The site on TonB, an energy transducer from Bacteroidota, poses a mixed chemical problem. A helix presents an aromatic ring among charged side chains, while the neighbouring strand and loops offer backbone groups for hydrogen bonding. A nanobody has to cover the greasy parts without leaving buried polar groups unpaired.

Target sequence: MKVYYLILAVMISPLVGMSQVVEATESKEEVYTIVERMPEFPGGNKAMFEFLGNNIEYPPKAKAKNIQGKVYVNFTISKDGTIRDVKVLRKAHKLLDAEAVRVIKIMPDWIPGMQRGEMVSVSYNLPINFSLTGRKKKNKK

Starting nanobody: QVQLVESGGGLVQAGGSLRLSCAASGFTISNAIVYWYRQAPGKEREWVAAIIVSVGMTEYADSVKGRFTISRDNAKNTVYLQMNSLKPEDTAVYYCYVRGKDEYWGQGTQVTVSA

The two are predicted to dock like this:
Amino acid sequence: MKVYYLILAVMISPLVGMSQVVEATESKEEVYTIVERMPEFPGGNKAMFEFLGNNIEYPPKAKAKNIQGKVYVNFTISKDGTIRDVKVLRKAHKLLDAEAVRVIKIMPDWIPGMQRGEMVSVSYNLPINFSLTGRKKKNKK
Amino acid sequence: QVQLVESGGGLVQAGGSLRLSCAASGFTISNAIVYWYRQAPGKEREWVAAIIVSVGMTEYADSVKGRFTISRDNAKNTVYLQMNSLKPEDTAVYYCYVRGKDEYWGQGTQVTVSA
């Protein structure tokens, strides 16, 4: 789904003696990236951190092979707060990517974004980091 | 019985460094969220840093971001707080904290930063 910013534009044409401002009508597929009020995990960033801590697991096979990395997950928070269209924008490894997606999909509904007094669908990026520093004692300081 | 024991506090000059340790017993920290808090005299306890030990994700209060680093050593069942570029306003008792079935606090370790 493509994300649009809609700007009212006035187009004046010599073939039309008067132009009305043509507003793009809203559609159910319109998804924003930046809005006046961004969507929020219920309870805010602290609650989201605790949710991640309580639900994320280092995949055992990735841990055994010392596979580390940061997964960038993109998802849409609909105007009713539900999560949809979960996808990985920047992969790290298939095992890490799958766990990051799983955790996003089990999140509670979010507080939706708002633009000009209306709730709107918003595309959101969340980085999920998988690190084994401290297990191998590489950074003993 | 869950126990958290902080160590590594002391007196240090401004600009100096200290490394705090939080050693856990009665549970394995590998699946815990470990927090550092501090409380200066006459002030409320404030959050400093946190780590999701299982995956190494960290967060910091704005007042310490870039100066403090939280880390862990699962083999020692221990979380660390590396404090660099210390300032007099960092003077406080530092506590580690784990939320499990109940809230668990360490006894604290004093950090004093002199001018």

Every structure and outcome here is a model's prediction, not a laboratory measurement. Numbering is sequential along each chain, not an antibody scheme, and residues are the binder's unless marked as the target's. Each candidate is built on, and compared with, the best design so far.

## Candidate 1

Ile33→Val/Ile52→Thr alters CDR1 and CDR2. Both isoleucines touch target Phe49 and Gly53; Ile33 also meets target Glu50, and Ile52 target Leu52. Against the starting design, the variant is predicted to bind far more weakly. No reliable pose emerges. Shorter side chains may leave the helix poorly covered, though neither replacement is tested alone.

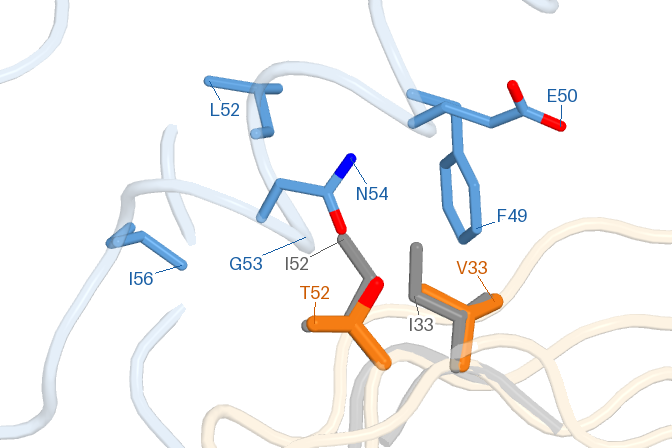
Ile33→Val/Ile52→Thr overlaid on the earlier pose near target Phe49 and Gly53, with old side chains gray, new ones orange and target residues blue. Here and below, any dashes link polar atoms that lie close in one sampled model; the text counts only contacts that most of the models share.

## Candidate 2

Ser54→Arg replaces a CDR2 residue that only grazes target Ile56 and Tyr58. Predicted binding comes out stronger, and the replacement is kept. The arginine hydrogen-bonds to the backbone of target Gly53 and Ile56 and forms a salt bridge with target Glu57. Its length and positive charge probably suit the carbonyls exposed where the helix ends.

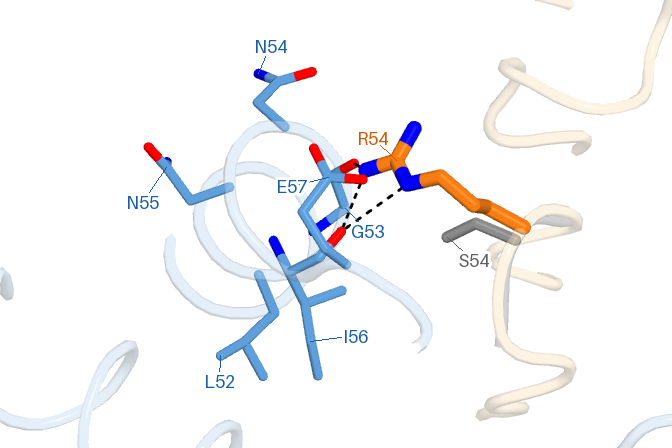
Ser54→Arg beside target Gly53, Ile56 and Glu57.

## Candidate 3

Consider Ile52→Met/Val55→Thr/Met57→Leu/Arg99→Glu. Ile52 lies on the helix, Met57 touches target Leu52 and Ile128, and CDR3's Arg99 pairs with target Glu50. Val55 sits against target Ile56, Tyr58 and Phe130, bonding backbone to backbone with target Ser131. Predicted affinity is sharply lowered, with no dependable pose. Charge repulsion and a hydroxyl in a greasy patch are both plausible causes.

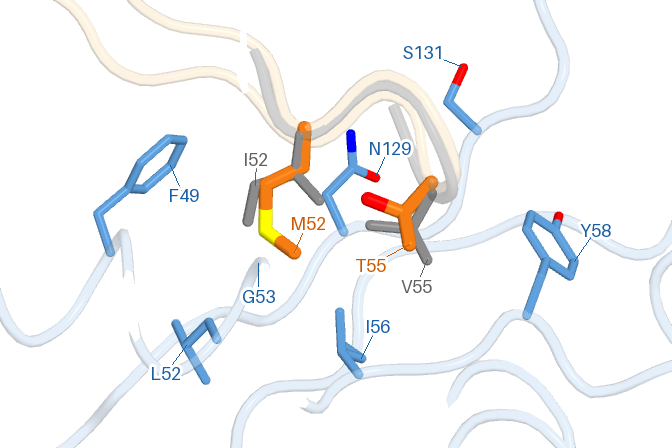
Ile52→Met/Val55→Thr overlaid on the earlier pose near target Phe49, Ile56 and Tyr58.

## Candidate 4

Thr58→Glu changes a CDR2 residue that brushes target Phe49. Binding rises in the model, and Glu58 carries forward. It makes equally little contact, while Val55 gains target Glu57 and framework Arg72 loses a hydrogen bond to the backbone of target Thr133. These contacts do not explain the gain.

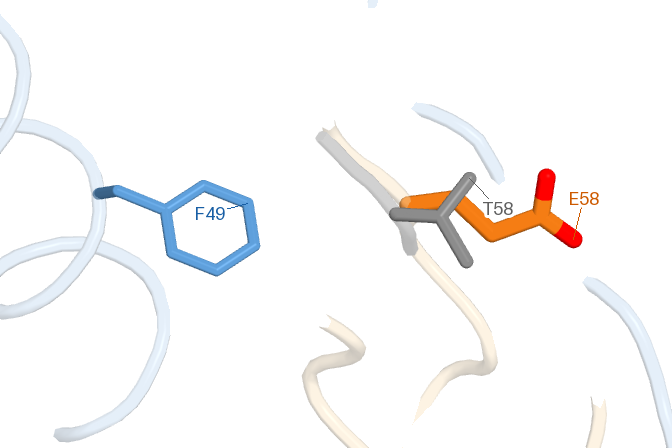
Thr58→Glu near target Phe49.

## Candidate 5

Ile33→Met/Val55→Trp changes one residue on the helix and another nestled against target Ile56, Glu57, Tyr58 and Phe130. The variant loses much of its predicted affinity and cannot be placed with confidence. Tryptophan may be too large for valine's niche, but the methionine could also contribute.

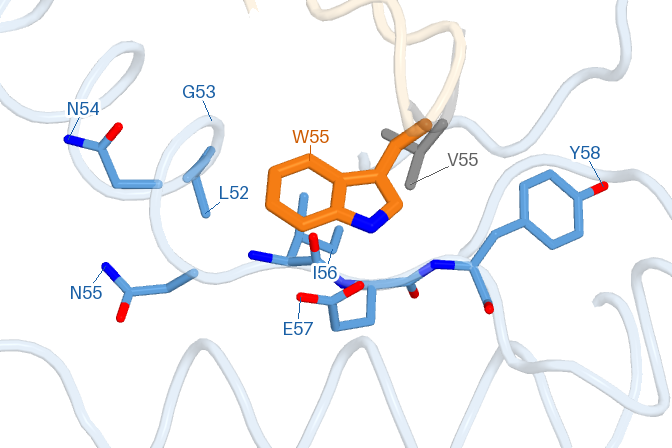
Val55→Trp overlaid on the earlier pose near target Ile56, Glu57 and Tyr58.

## Candidate 6

The binder is changed by Val55→Gln/Gly56→His/Met57→Thr/Glu59→Phe. Val55 occupies its niche, Gly56 makes a backbone hydrogen bond to target Asn129, Met57 touches target Leu52, Ile128 and Asn129, and Glu59 touches target Phe49. Severe impairment is predicted, and the pose is uncertain. Polar groups at 55 and 57 may weaken hydrophobic packing, although no single cause is separable.

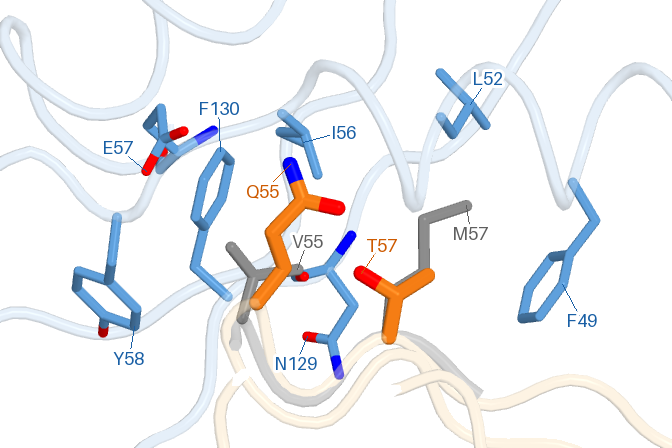
Val55→Gln/Met57→Thr overlaid on the earlier pose near target Leu52, Ile56 and Phe130.

## Candidate 7

Gly56→Asp adds a side chain where the backbone bonds to target Asn129. Versus the best design so far, modelled binding is much weaker. Asp56 keeps that bond, touches target Ser131 and Gly134 and hydrogen-bonds to the backbone of target Arg135, but Val55 loses target Glu57 and Tyr58. The contacts leave the size of the drop unexplained; with these neighbours, the loop may need glycine's flexibility.

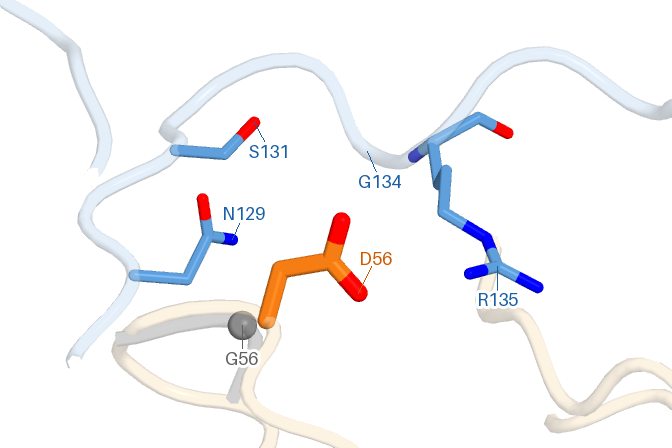
Gly56→Asp beside target Asn129, Ser131, Gly134 and Arg135.

## Candidate 8

Ile33→Val/Ile51→Pro/Ile52→Val/Val55→Met alters both helix-facing isoleucines, the valine by target Phe130, and Ile51, which scarcely reaches target Phe49. Computed binding comes out far weaker, without a credible pose. Proline could disrupt the strand leading into CDR2, and the shorter valines could loosen packing.

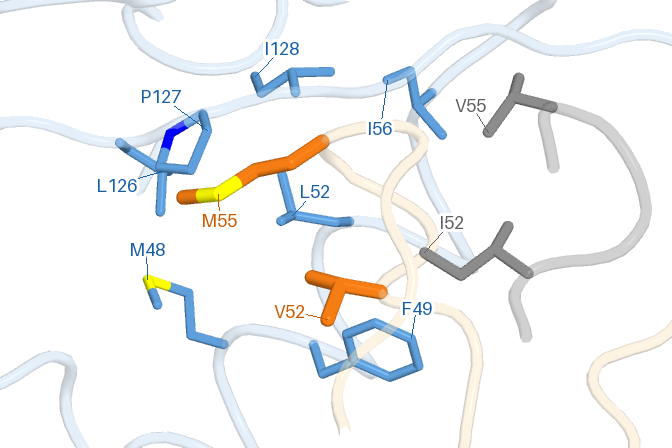
Ile52→Val/Val55→Met overlaid on the earlier pose near target Phe49, Leu52 and Ile56.

## Candidate 9

Take Ile33→Trp, at the residue lying on target Phe49, Glu50 and Gly53. Predicted affinity is greatly lowered, and the model finds no convincing pose. The target's glycine lets a partner approach the helix closely, probably leaving too little room for an indole ring.

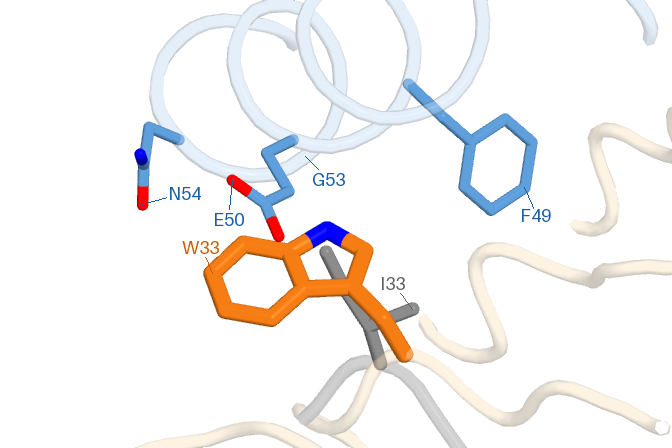
Ile33→Trp near target Phe49, Glu50 and Gly53.

## Candidate 10

In Ala50→Pro/Ile52→Pro/Arg54→His/Gly56→Arg, the first two original residues touch target Phe49, Arg54 bonds to the helix end and target Glu57, and Gly56 bonds to target Asn129. Modelled binding drops steeply, leaving no trustworthy pose. Two prolines may distort CDR2, and histidine lacks arginine's reach.

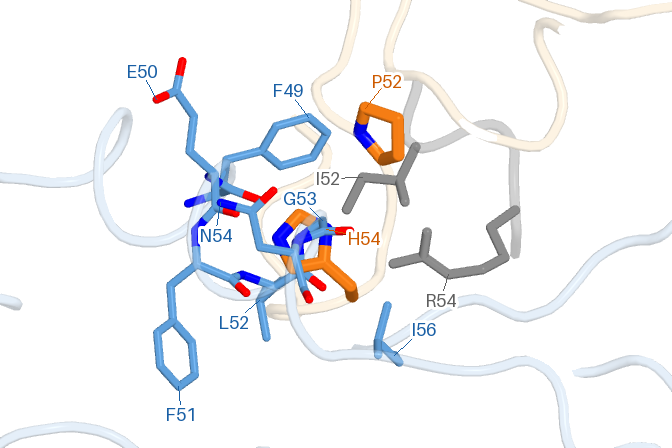
Ile52→Pro/Arg54→His overlaid on the earlier pose near target Phe49, Gly53 and Ile56.

## Candidate 11

Arg54→Ser restores the original residue where arginine bonds to target Gly53, Ile56 and Glu57. The variant loses predicted affinity. Serine merely skims target Ile56 and Tyr58, and Val55 loses target Glu57. This mirrors candidate 2 and suggests that arginine's polar contacts still matter with Glu58 present.

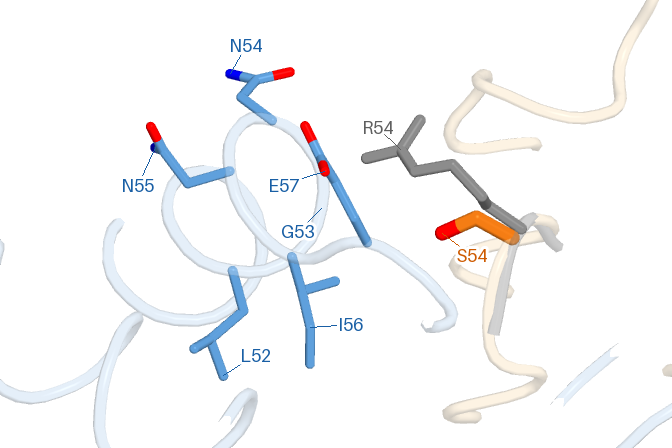
Arg54→Ser beside target Gly53, Ile56 and Glu57.

## Candidate 12

Ile33→Phe/Gly56→Thr changes the CDR1 contact with the helix and the glycine bonded to target Asn129. What follows is a large predicted impairment, with no settled pose. An oversized ring at 33 would fit candidate 9, though threonine may also constrain the loop.

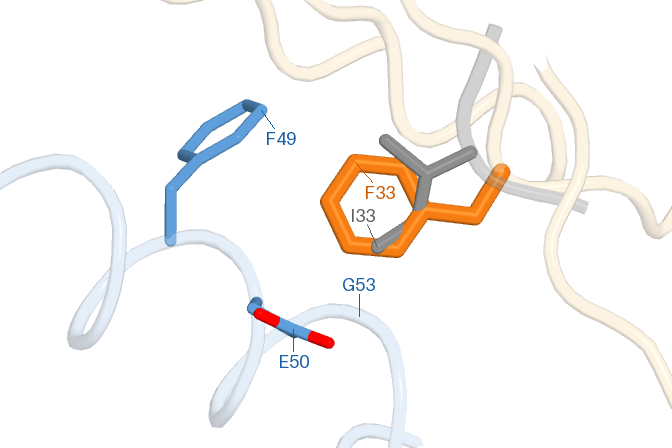
Ile33→Phe near target Phe49, Glu50 and Gly53.

## Candidate 13

Ala50→Leu/Val55→Ile/Gly56→Asp/Glu59→Asn alters two residues touching target Phe49, plus the pair bonded to target Ser131 and Asn129. The variant is predicted to bind tighter than the best design so far, and all four replacements are kept.

The pose shifts. Leu50, Asn59 and now Met57 touch target Phe49, while Ile33 leaves it; Tyr35 gains packing against target Lys46 and Glu50. Ile55 touches target Ile56 and Phe130 and keeps the bond to target Ser131. Both it and Asp56 bond through their backbones to target Asn129, while Arg54 loses its salt bridge. Fuller hydrophobic packing may help, but no replacement can be credited alone. Asp56, costly in candidate 7, is tolerated in this setting.

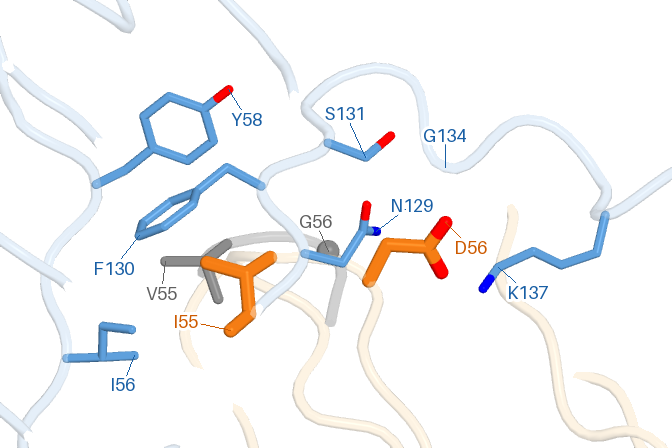
Val55→Ile/Gly56→Asp beside target Ile56, Asn129, Phe130 and Ser131.

## Candidate 14

Leu50→Phe/Arg54→Phe/Ile55→Leu/Asn59→Asp changes two contacts with target Phe49, the arginine at the helix end and the isoleucine against target Phe130. Predicted binding comes out much weaker, and no pose is well supported. Phenylalanine cannot supply arginine's side-chain hydrogen bonds, one of several possible costs.

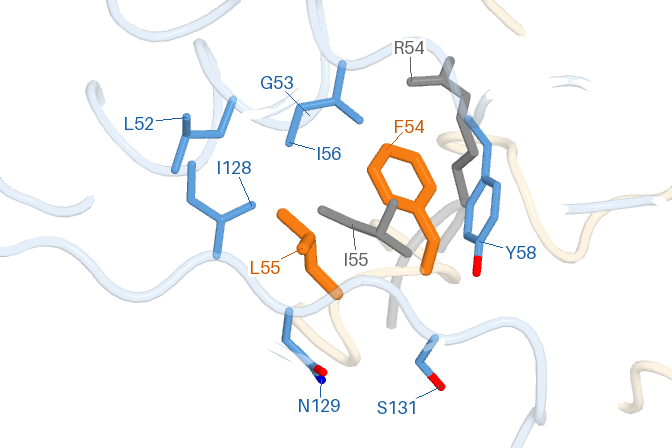
Arg54→Phe/Ile55→Leu near target Gly53, Ile56 and Tyr58.

## Candidate 15

Consider Glu58→Met/Asn59→Lys, where Glu58 grazes target Phe49 and Asn59 rests against it. Expected affinity is markedly lowered, with the placement unresolved. Lysine may be repelled by nearby target Lys46, although the methionine's part is unknown.

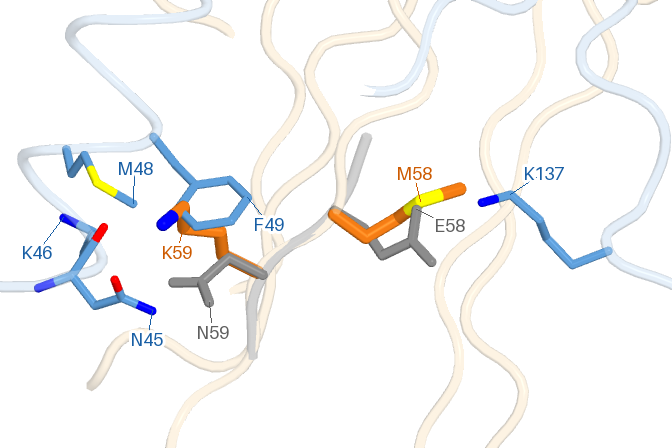
Glu58→Met/Asn59→Lys overlaid on the earlier pose near target Lys46, Phe49 and Lys137.

## Candidate 16

Ile33→Leu/Tyr35→Phe/Ile52→Thr/Asp56→Val alters three helix contacts, including Tyr35 with its hydrogen bond to target Glu50, and the aspartate by target Ser131 and Gly134. Binding falls heavily in the model, which offers no firm pose. Losing the tyrosine hydroxyl and thinning the packing at 52 may both contribute.

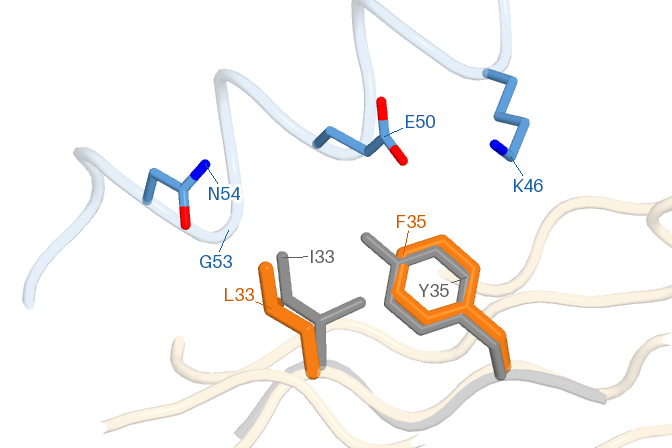
Ile33→Leu/Tyr35→Phe overlaid on the earlier pose near target Lys46, Glu50 and Gly53.

## Candidate 17

Glu58→Tyr/Asn59→Leu returns to the pair that respectively brushes and rests on target Phe49. The variant gains predicted affinity, and both replacements carry forward. Leu59 spans target Asn45, Lys46 and Phe49, while Tyr58 lies against target Arg135. That arginine also gains a salt bridge with Asp56 and a hydrogen bond to the backbone of framework Ile70, though Asp56 leaves target Ser131. Broader helix coverage and a better-held target loop probably help, but their shares are unknown.

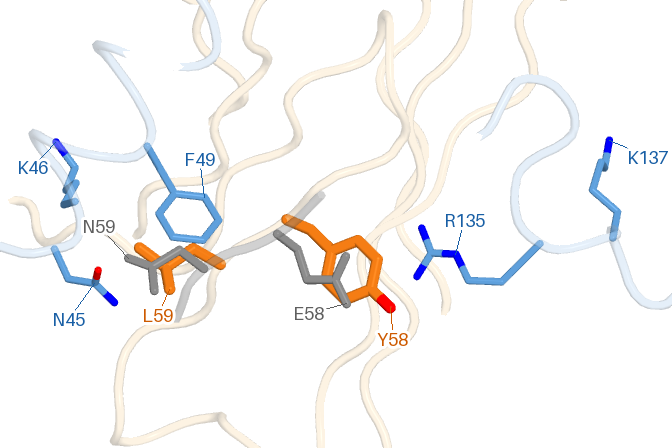
Glu58→Tyr/Asn59→Leu beside target Asn45, Lys46, Phe49 and Arg135.

## Candidate 18

The binder is changed by Ile55→Phe, where isoleucine touches target Ile56, Tyr58 and Phe130 and shares a backbone bond with target Ser131. The predicted impairment is large. Phe55 touches target Ile56, Asn129 and Phe130 and bonds to target Asn129, but loses target Tyr58 and the bond to target Ser131. Arg54 loses its packing on target Glu57 and Tyr58, and the binder's Tyr58 leaves target Arg135. The ring probably pushes CDR2 out of alignment.

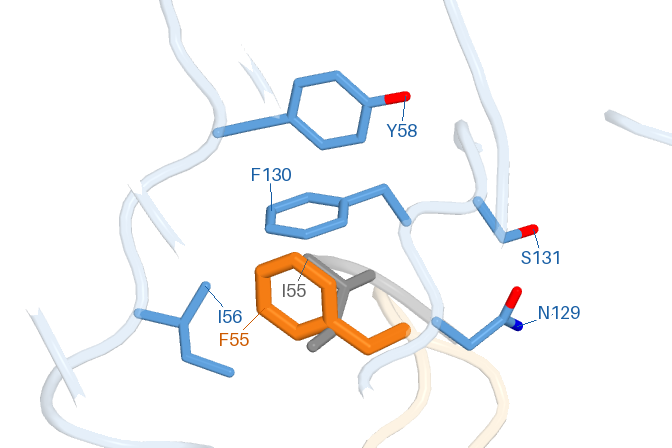
Ile55→Phe beside target Ile56, Tyr58, Phe130 and Ser131.

## What the target wants

The best design overall is candidate 17, carrying Ala50→Leu/Ser54→Arg/Val55→Ile/Gly56→Asp/Thr58→Tyr/Glu59→Leu. Its interface is modelled with confidence, and it is predicted to bind far better than the start.

Final sequence: QVQLVESGGGLVQAGGSLRLSCAASGFTISNAIVYWYRQAPGKEREWVALIIVRIDMYLYADSVKGRFTISRDNAKNTVYLQMNSLKPEDTAVYYCYVRGKDEYWGQGTQVTVSA

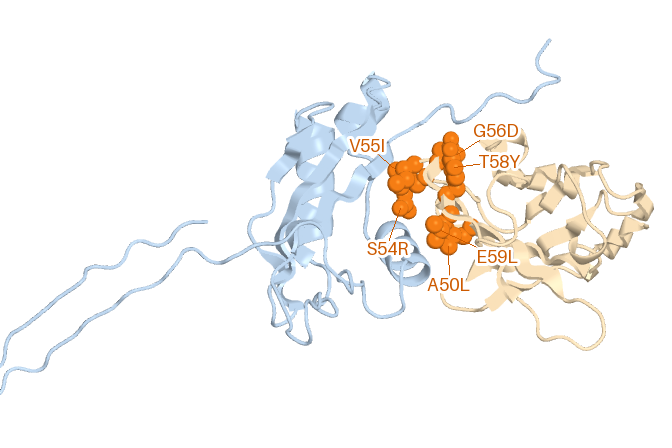
The final complex, with the target pale blue, the binder pale orange and side chains that differ from the start as orange spheres.

The predictions favor an interface carried mainly by CDR2. Nonaromatic, hydrophobic side chains at 50, 52, 57 and 59 surround target Phe49, while Ile33 and Tyr35 cover the adjoining helix, with the tyrosine bonded to target Glu50. Most of these preferences rest on combined replacements or retained contacts. Better isolated is arginine at 54, a long hydrogen-bond donor for the helix end.

Position 55 favors compact, beta-branched valine or isoleucine, its backbone paired with target Ser131. Tyr58 and Asp56 together engage target Arg135, but that aspartate is favored only alongside other changes.

The clearest things to avoid are large rings at 33 and 55, serine at 54, and aspartate at 56 on its own. With less certainty, the predictions also argue against prolines in CDR2, a smaller residue at 52, lysine at 59 and a negative charge at 99.